Target, a bacterial DUF433 domain-containing protein (possibly a single domain of it): MALVVSDPDILGGEPVFAGTRVPIKNLTDYLEGGDTLDTFLDHFPSVRREQAVAFLEAAREHLAAVAATAAE

Starting design, an 88-residue minibinder: SEEEEEFRRIVAEMIRELSGLVREILLSDVEDAQEIRRRLFRILKEIARKASRGELTKEDAERILAELRRIKEEFARALEEDERRAAQ

Modelled complex:
Amino acid sequence: MALVVSDPDILGGEPVFAGTRVPIKNLTDYLEGGDTLDTFLDHFPSVRREQAVAFLEAAREHLAAVAATAAE
Amino acid sequence: SEEEEEFRRIVAEMIRELSGLVREILLSDVEDAQEIRRRLFRILKEIARKASRGELTKEDAERILAELRRIKEEFARALEEDERRAAQ
Repeated sequence: MALVVSDPDILGGEPVFAGTRVPIKNLTDYLEGGDTLDTFLDHFPSVRREQAVAFLEAAREHLAAVAATAAE
Repeated sequence: SEEEEEFRRIVAEMIRELSGLVREILLSDVEDAQEIRRRLFRILKEIARKASRGELTKEDAERILAELRRIKEEFARALEEDERRAAQ
């Protein structure tokens, strides 16, 4: 199962956490503001901690790969 | 070339530092770490933007690595202060 789903029937295709209607952008907005992951999860309880952590780990791995490719 | 090899080494070190700090700082509940988390997230966005555009330079990577090390030190102090308060 994918971590992130873009479904035209959910918020016009906005990327959301799978099984929820919570946009990925909500997580990144909270973190950009300096809020903790716990605060985000308290405000969006349909998102499981495992989903949010898995997304952040995947995003980090992708960023590392892109940065390494840029160094080539 | 020697410069390209050094660039790759610096980027690898930058990525290593970043990976540790993302888990440690962004997932932390340390009081008075909000600005540290903001700074770390800004760095994430800069790396993402520049790397995807082929605009990440060796100079950027050097500056970012130095900033990550400063963030690491600042967070360590914030964590020590938080632990001291909890012990009282």

The site had two parts. One was a helical face of the target, running from E57 and R60 to a nonpolar stretch of L63, A64, V66, A67 and A71. Binder helix 1 lay along it, joined by I47 and A51 from helix 2. The other spanned target T28 to D38 and included a glycine-containing turn. There, binder Q34, R37 and R38 hydrogen-bonded to the backbone of target G33 and G34, while binder F41 and K45 met the helix preceding the turn. All structures and binding outcomes described here were computed predictions, not measurements.

Each candidate was made from the best design so far, called the baseline, and compared with it. The first carried R37E, in binder helix 2, where the arginine had rested against target G34 and hydrogen-bonded to its backbone. The change was predicted to be severely damaging, and no reliable bound structure emerged. Glutamate cannot donate a hydrogen bond to a backbone carbonyl, and its charge may also have been repelled by nearby target D35.

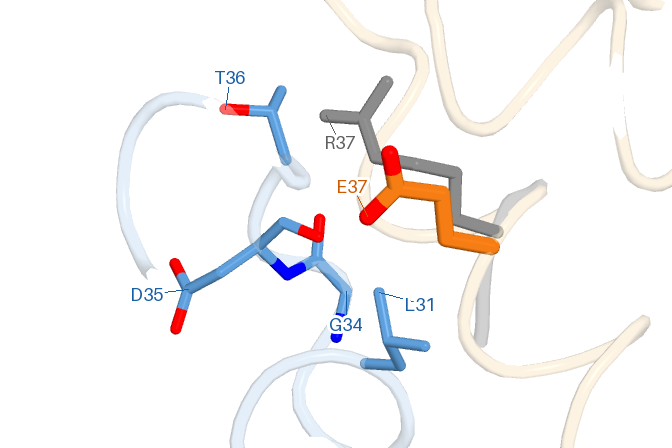
R37E overlaid on the baseline pose, with the old side chain in gray, the new one in orange and target L31, G34, D35 and T36 in blue. In every panel, a dashed line is a polar contact in that particular model; some don't hold up in repeat predictions, and the text doesn't count them.

L18K replaced a helix 1 leucine that only grazed target L63. This candidate ranked far worse and could not be placed on the target with confidence. Light as the original contact was, the position probably lay in nonpolar surroundings where a charge was costly to bury.

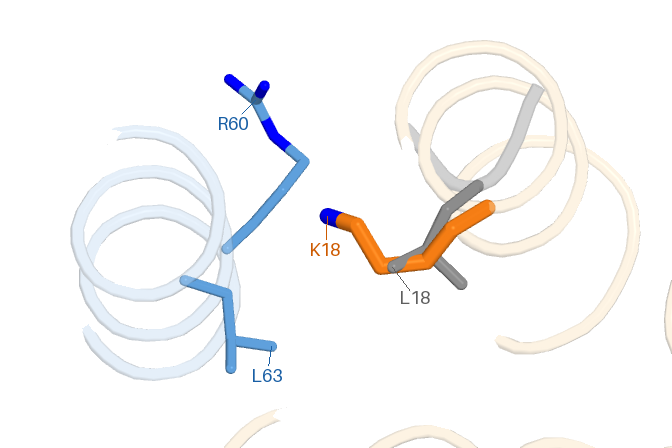
L18K with target R60 and L63.

In helix 2, L44Q altered another leucine at the fringe of target L63. The change was predicted to be harmful, and the binding mode became uncertain. Glutamine is close to leucine in size, so its polar amide was the likelier cause, whether at the interface or between the binder's own helices.

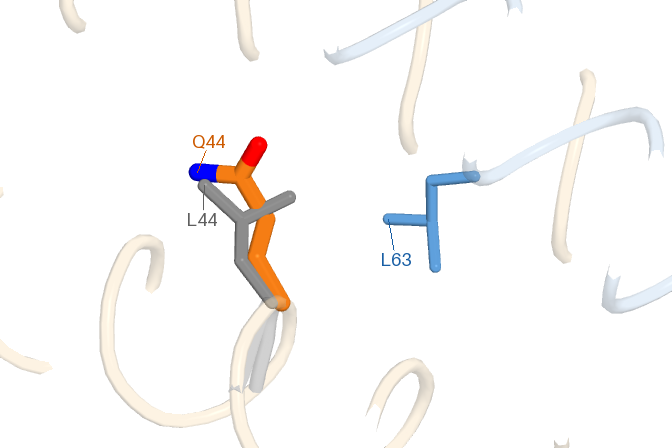
L44Q beside target L63.

L27P fell near the end of helix 1, where the leucine had lain against target L37. It ranked far below the baseline, with no well-defined complex. Proline lacks both leucine's reach and a backbone NH, so it may have removed a nonpolar contact and distorted the helix as well.

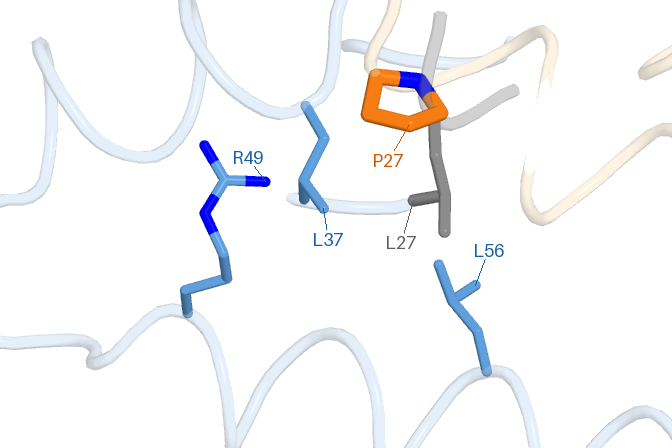
L27P with target L37, R49 and L56.

Near the start of helix 1, F7A removed a ring that had contacted target A71. The candidate ranked worse. The alanine made no lasting contact with the target, presumably because a methyl group could not fill the space the ring had occupied.

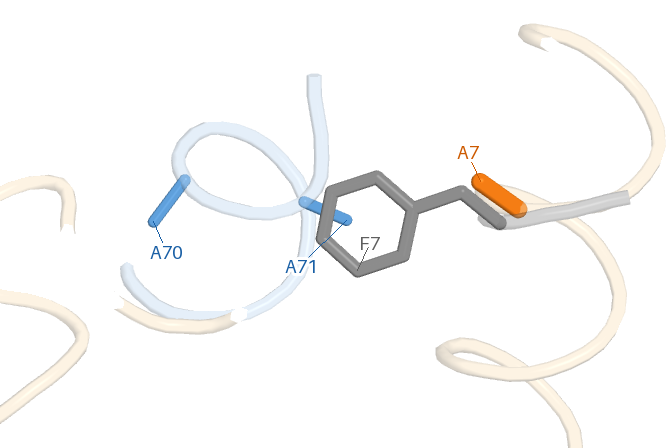
F7A near target A70 and A71.

L27K returned to the binder leucine that met target L37. The change was predicted to be very harmful and left the binder's placement unresolved. Since lysine is comfortable in a helix, backbone distortion was unlikely to explain both results at this position. Loss of the leucine's nonpolar packing was the simpler shared cause.

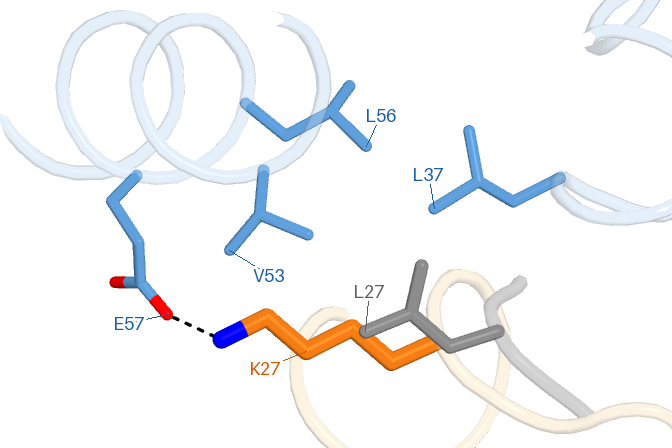
L27K among target L37, V53, L56 and E57.

A51M enlarged a helix 2 residue that sat against target V66 and A67. The ranking fell sharply, and no dependable pose was obtained. The helices probably approached too closely here to admit methionine, despite its suitably nonpolar character.

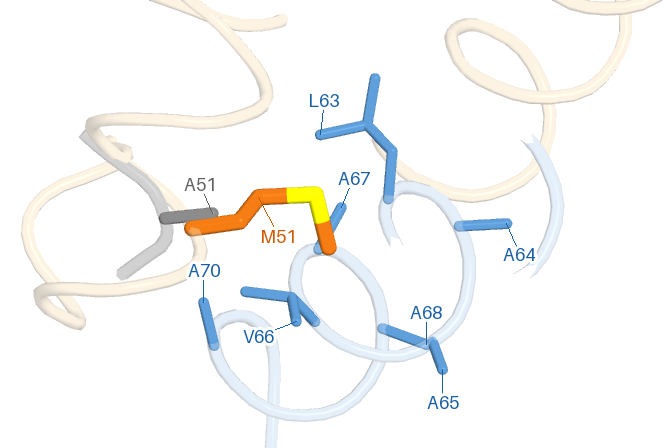
A51M overlaid on the baseline pose, with target L63 to A68 and A70.

S19N changed a helix 1 serine that touched target R60 and hydrogen-bonded to it. This was predicted to be helpful, and the candidate became the baseline. Asparagine kept both interactions. Elsewhere, binder L18 settled against target L63, while binder V11 lost contact with target A67. The longer side chain may have offered the arginine a better-placed oxygen, letting the helix seat a little differently.

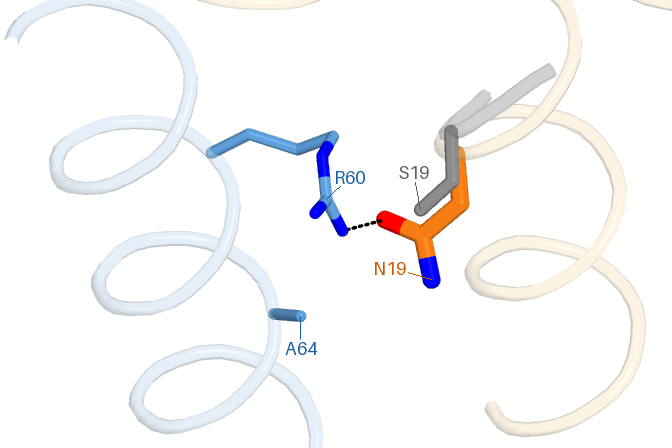
S19N with target R60 and A64.

On the S19N baseline, I15Y replaced a helix 1 isoleucine nestled among target A64, A67 and A68. The candidate ranked far worse, and its bound arrangement was uncertain. Alanines form a shallow surface that lets a partner helix come close, and a long aromatic side chain probably did not fit the gap.

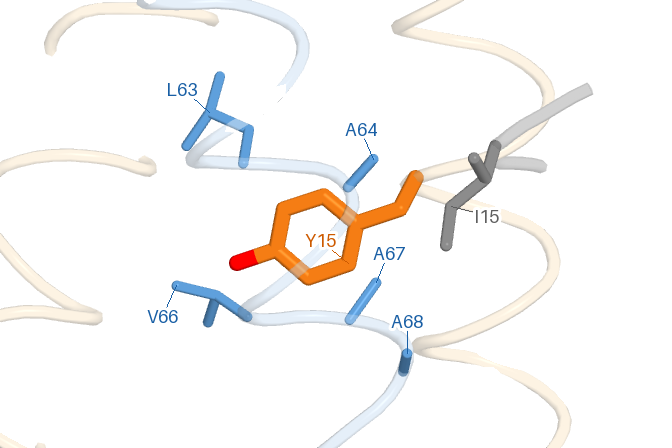
I15Y with target L63, A64, V66, A67 and A68.

R8F exchanged a helix 1 arginine that leaned on target A71. It was predicted to be highly damaging, with no convincing placement of the binder. The lost contact did not readily explain so large an effect. Arginine may have suited a partly exposed position by packing with its flexible stem while leaving its charge in water.

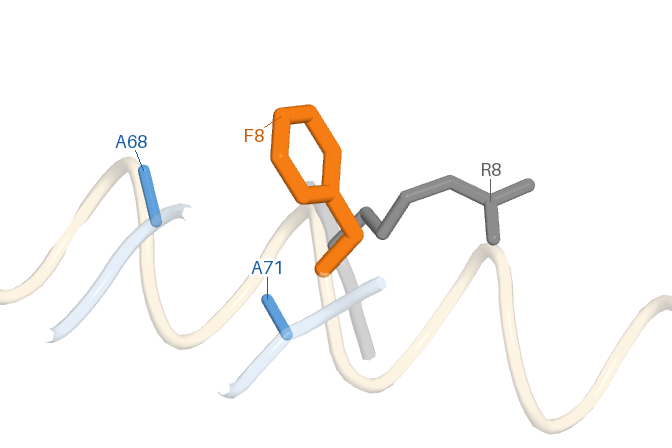
R8F near target A68 and A71.

F41Y added a hydroxyl to the helix 2 ring that lay across target T28, L31 and E32. The candidate ranked better, and the change was carried forward with S19N. Tyrosine stayed on target L31 and E32 but no longer contacted T28. No new hydrogen bond appeared to account for the gain, although a polar tip may have suited the neighbourhood of the charged glutamate.

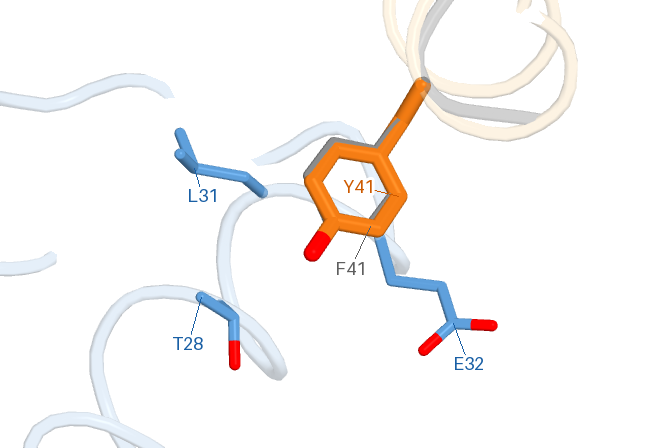
F41Y with target T28, L31 and E32.

Q34K altered a helix 2 glutamine that hydrogen-bonded to the backbone of target G33 and touched target G34. Against the S19N/F41Y baseline, it was predicted to be harmful. Lysine kept the G34 contact and formed a salt bridge with target D35, but the backbone hydrogen bond disappeared, as did the packing of binder L18 against target L63. The new charge pair apparently did not repay those losses.

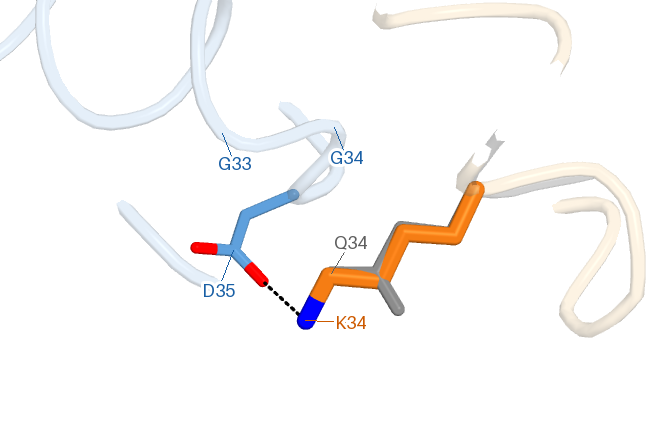
Q34K beside target G33, G34 and D35.

E4Q neutralized a glutamate early in helix 1 that had no consistent contact with the target. The change was predicted to be advantageous, making S19N/F41Y/E4Q the baseline. Glutamine hydrogen-bonded to the backbone of target A71. Its amide can donate to a carbonyl where a carboxylate cannot, and removing a negative charge near target E72 may also have contributed.

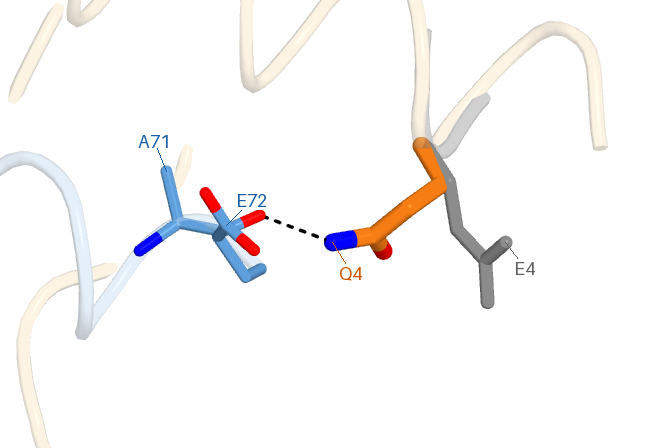
E4Q with target A71 and E72.

L44M revisited the helix 2 leucine, which in this baseline sat squarely against target L63. It was predicted to be harmless, ranking about level, and was not adopted. Methionine maintained the contact. Taken with L44Q, this suggested that nonpolar character mattered more here than exact shape.

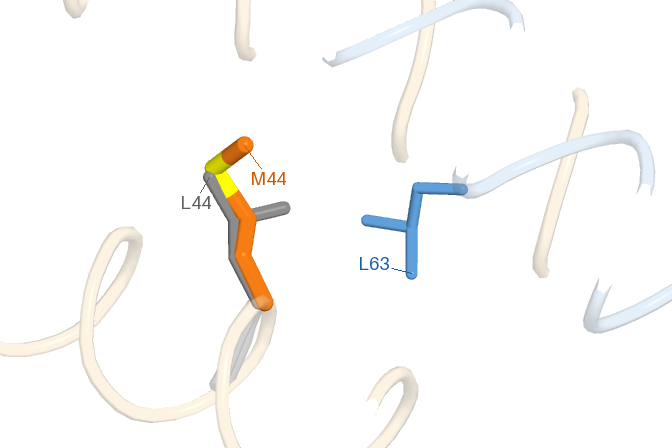
L44M beside target L63.

F7L put an aliphatic side chain in place of the helix 1 ring that met target A71. This candidate ranked far worse. Leucine still reached A71, but binder L18 came away from target L63. Together with F7A, the result suggested that the ring's size or flat shape helped to seat helix 1, and that merely touching A71 was insufficient. The two changes were made on different baselines, so their penalties were not directly comparable.

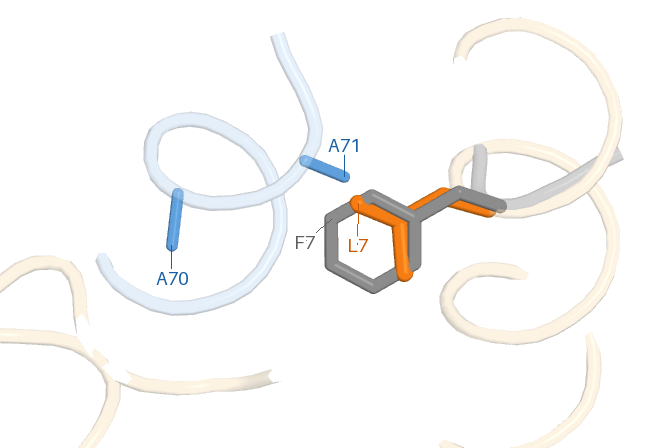
F7L near target A70 and A71.

L18F enlarged the helix 1 leucine that rested on target L63. The change was predicted to be tolerated, with about the same rank, and the baseline was retained. Phenylalanine contacted target A64 as well as L63, to no evident benefit. In light of L18K, the position appeared to need a nonpolar side chain while allowing some latitude in size.

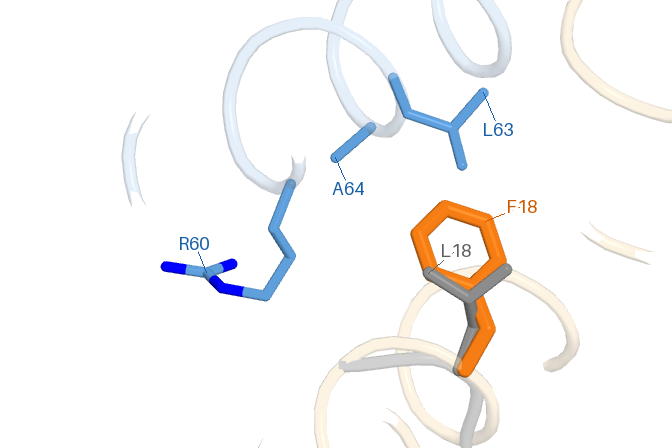
L18F with target R60, L63 and A64.

The best design overall was E4Q/S19N/F41Y, which ranked far better than the start and had a confidently predicted interface.

Final sequence: SEEQEEFRRIVAEMIRELNGLVREILLSDVEDAQEIRRRLYRILKEIARKASRGELTKEDAERILAELRRIKEEFARALEEDERRAAQ

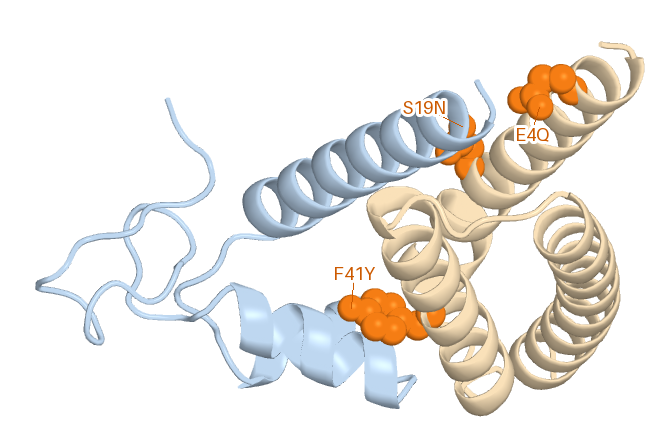
The whole final complex, with the target in pale blue, the binder in pale orange and the side chains changed by E4Q/S19N/F41Y as orange spheres.

Along the target's alanine-rich helix, the predictions favored closely fitted nonpolar side chains on the binder: phenylalanine at position 7 against target A71, isoleucine at 15 among target A64, A67 and A68, and a small residue at 51 against target V66. Binder positions 18 and 44, both on target L63, were more permissive, accepting phenylalanine and methionine respectively in place of leucine. Arginine was preferred to phenylalanine at 8. Leucine was preferred at 27, although its contact with target L37 did not persist in the final complex.

Among polar contacts, the predictions favored hydrogen-bond donors facing the target's backbone, namely binder Q4 for target A71, binder Q34 for target G33 and binder R37 for target G34. They also favored asparagine at 19 opposite target R60 and tyrosine at 41 over target L31 and E32. Binder R38 likewise bonded to the target backbone, and binder R23 and K45 formed salt bridges with target E57 and E32, but these positions were never varied.

The changes to avoid, by the same predictions, were added bulk at binder positions 15 and 51, polar or charged residues at 18, 27 and 44, proline at 27, loss of the ring at 7, charge reversal at 37, and trading the backbone hydrogen bond at 34 for a salt bridge.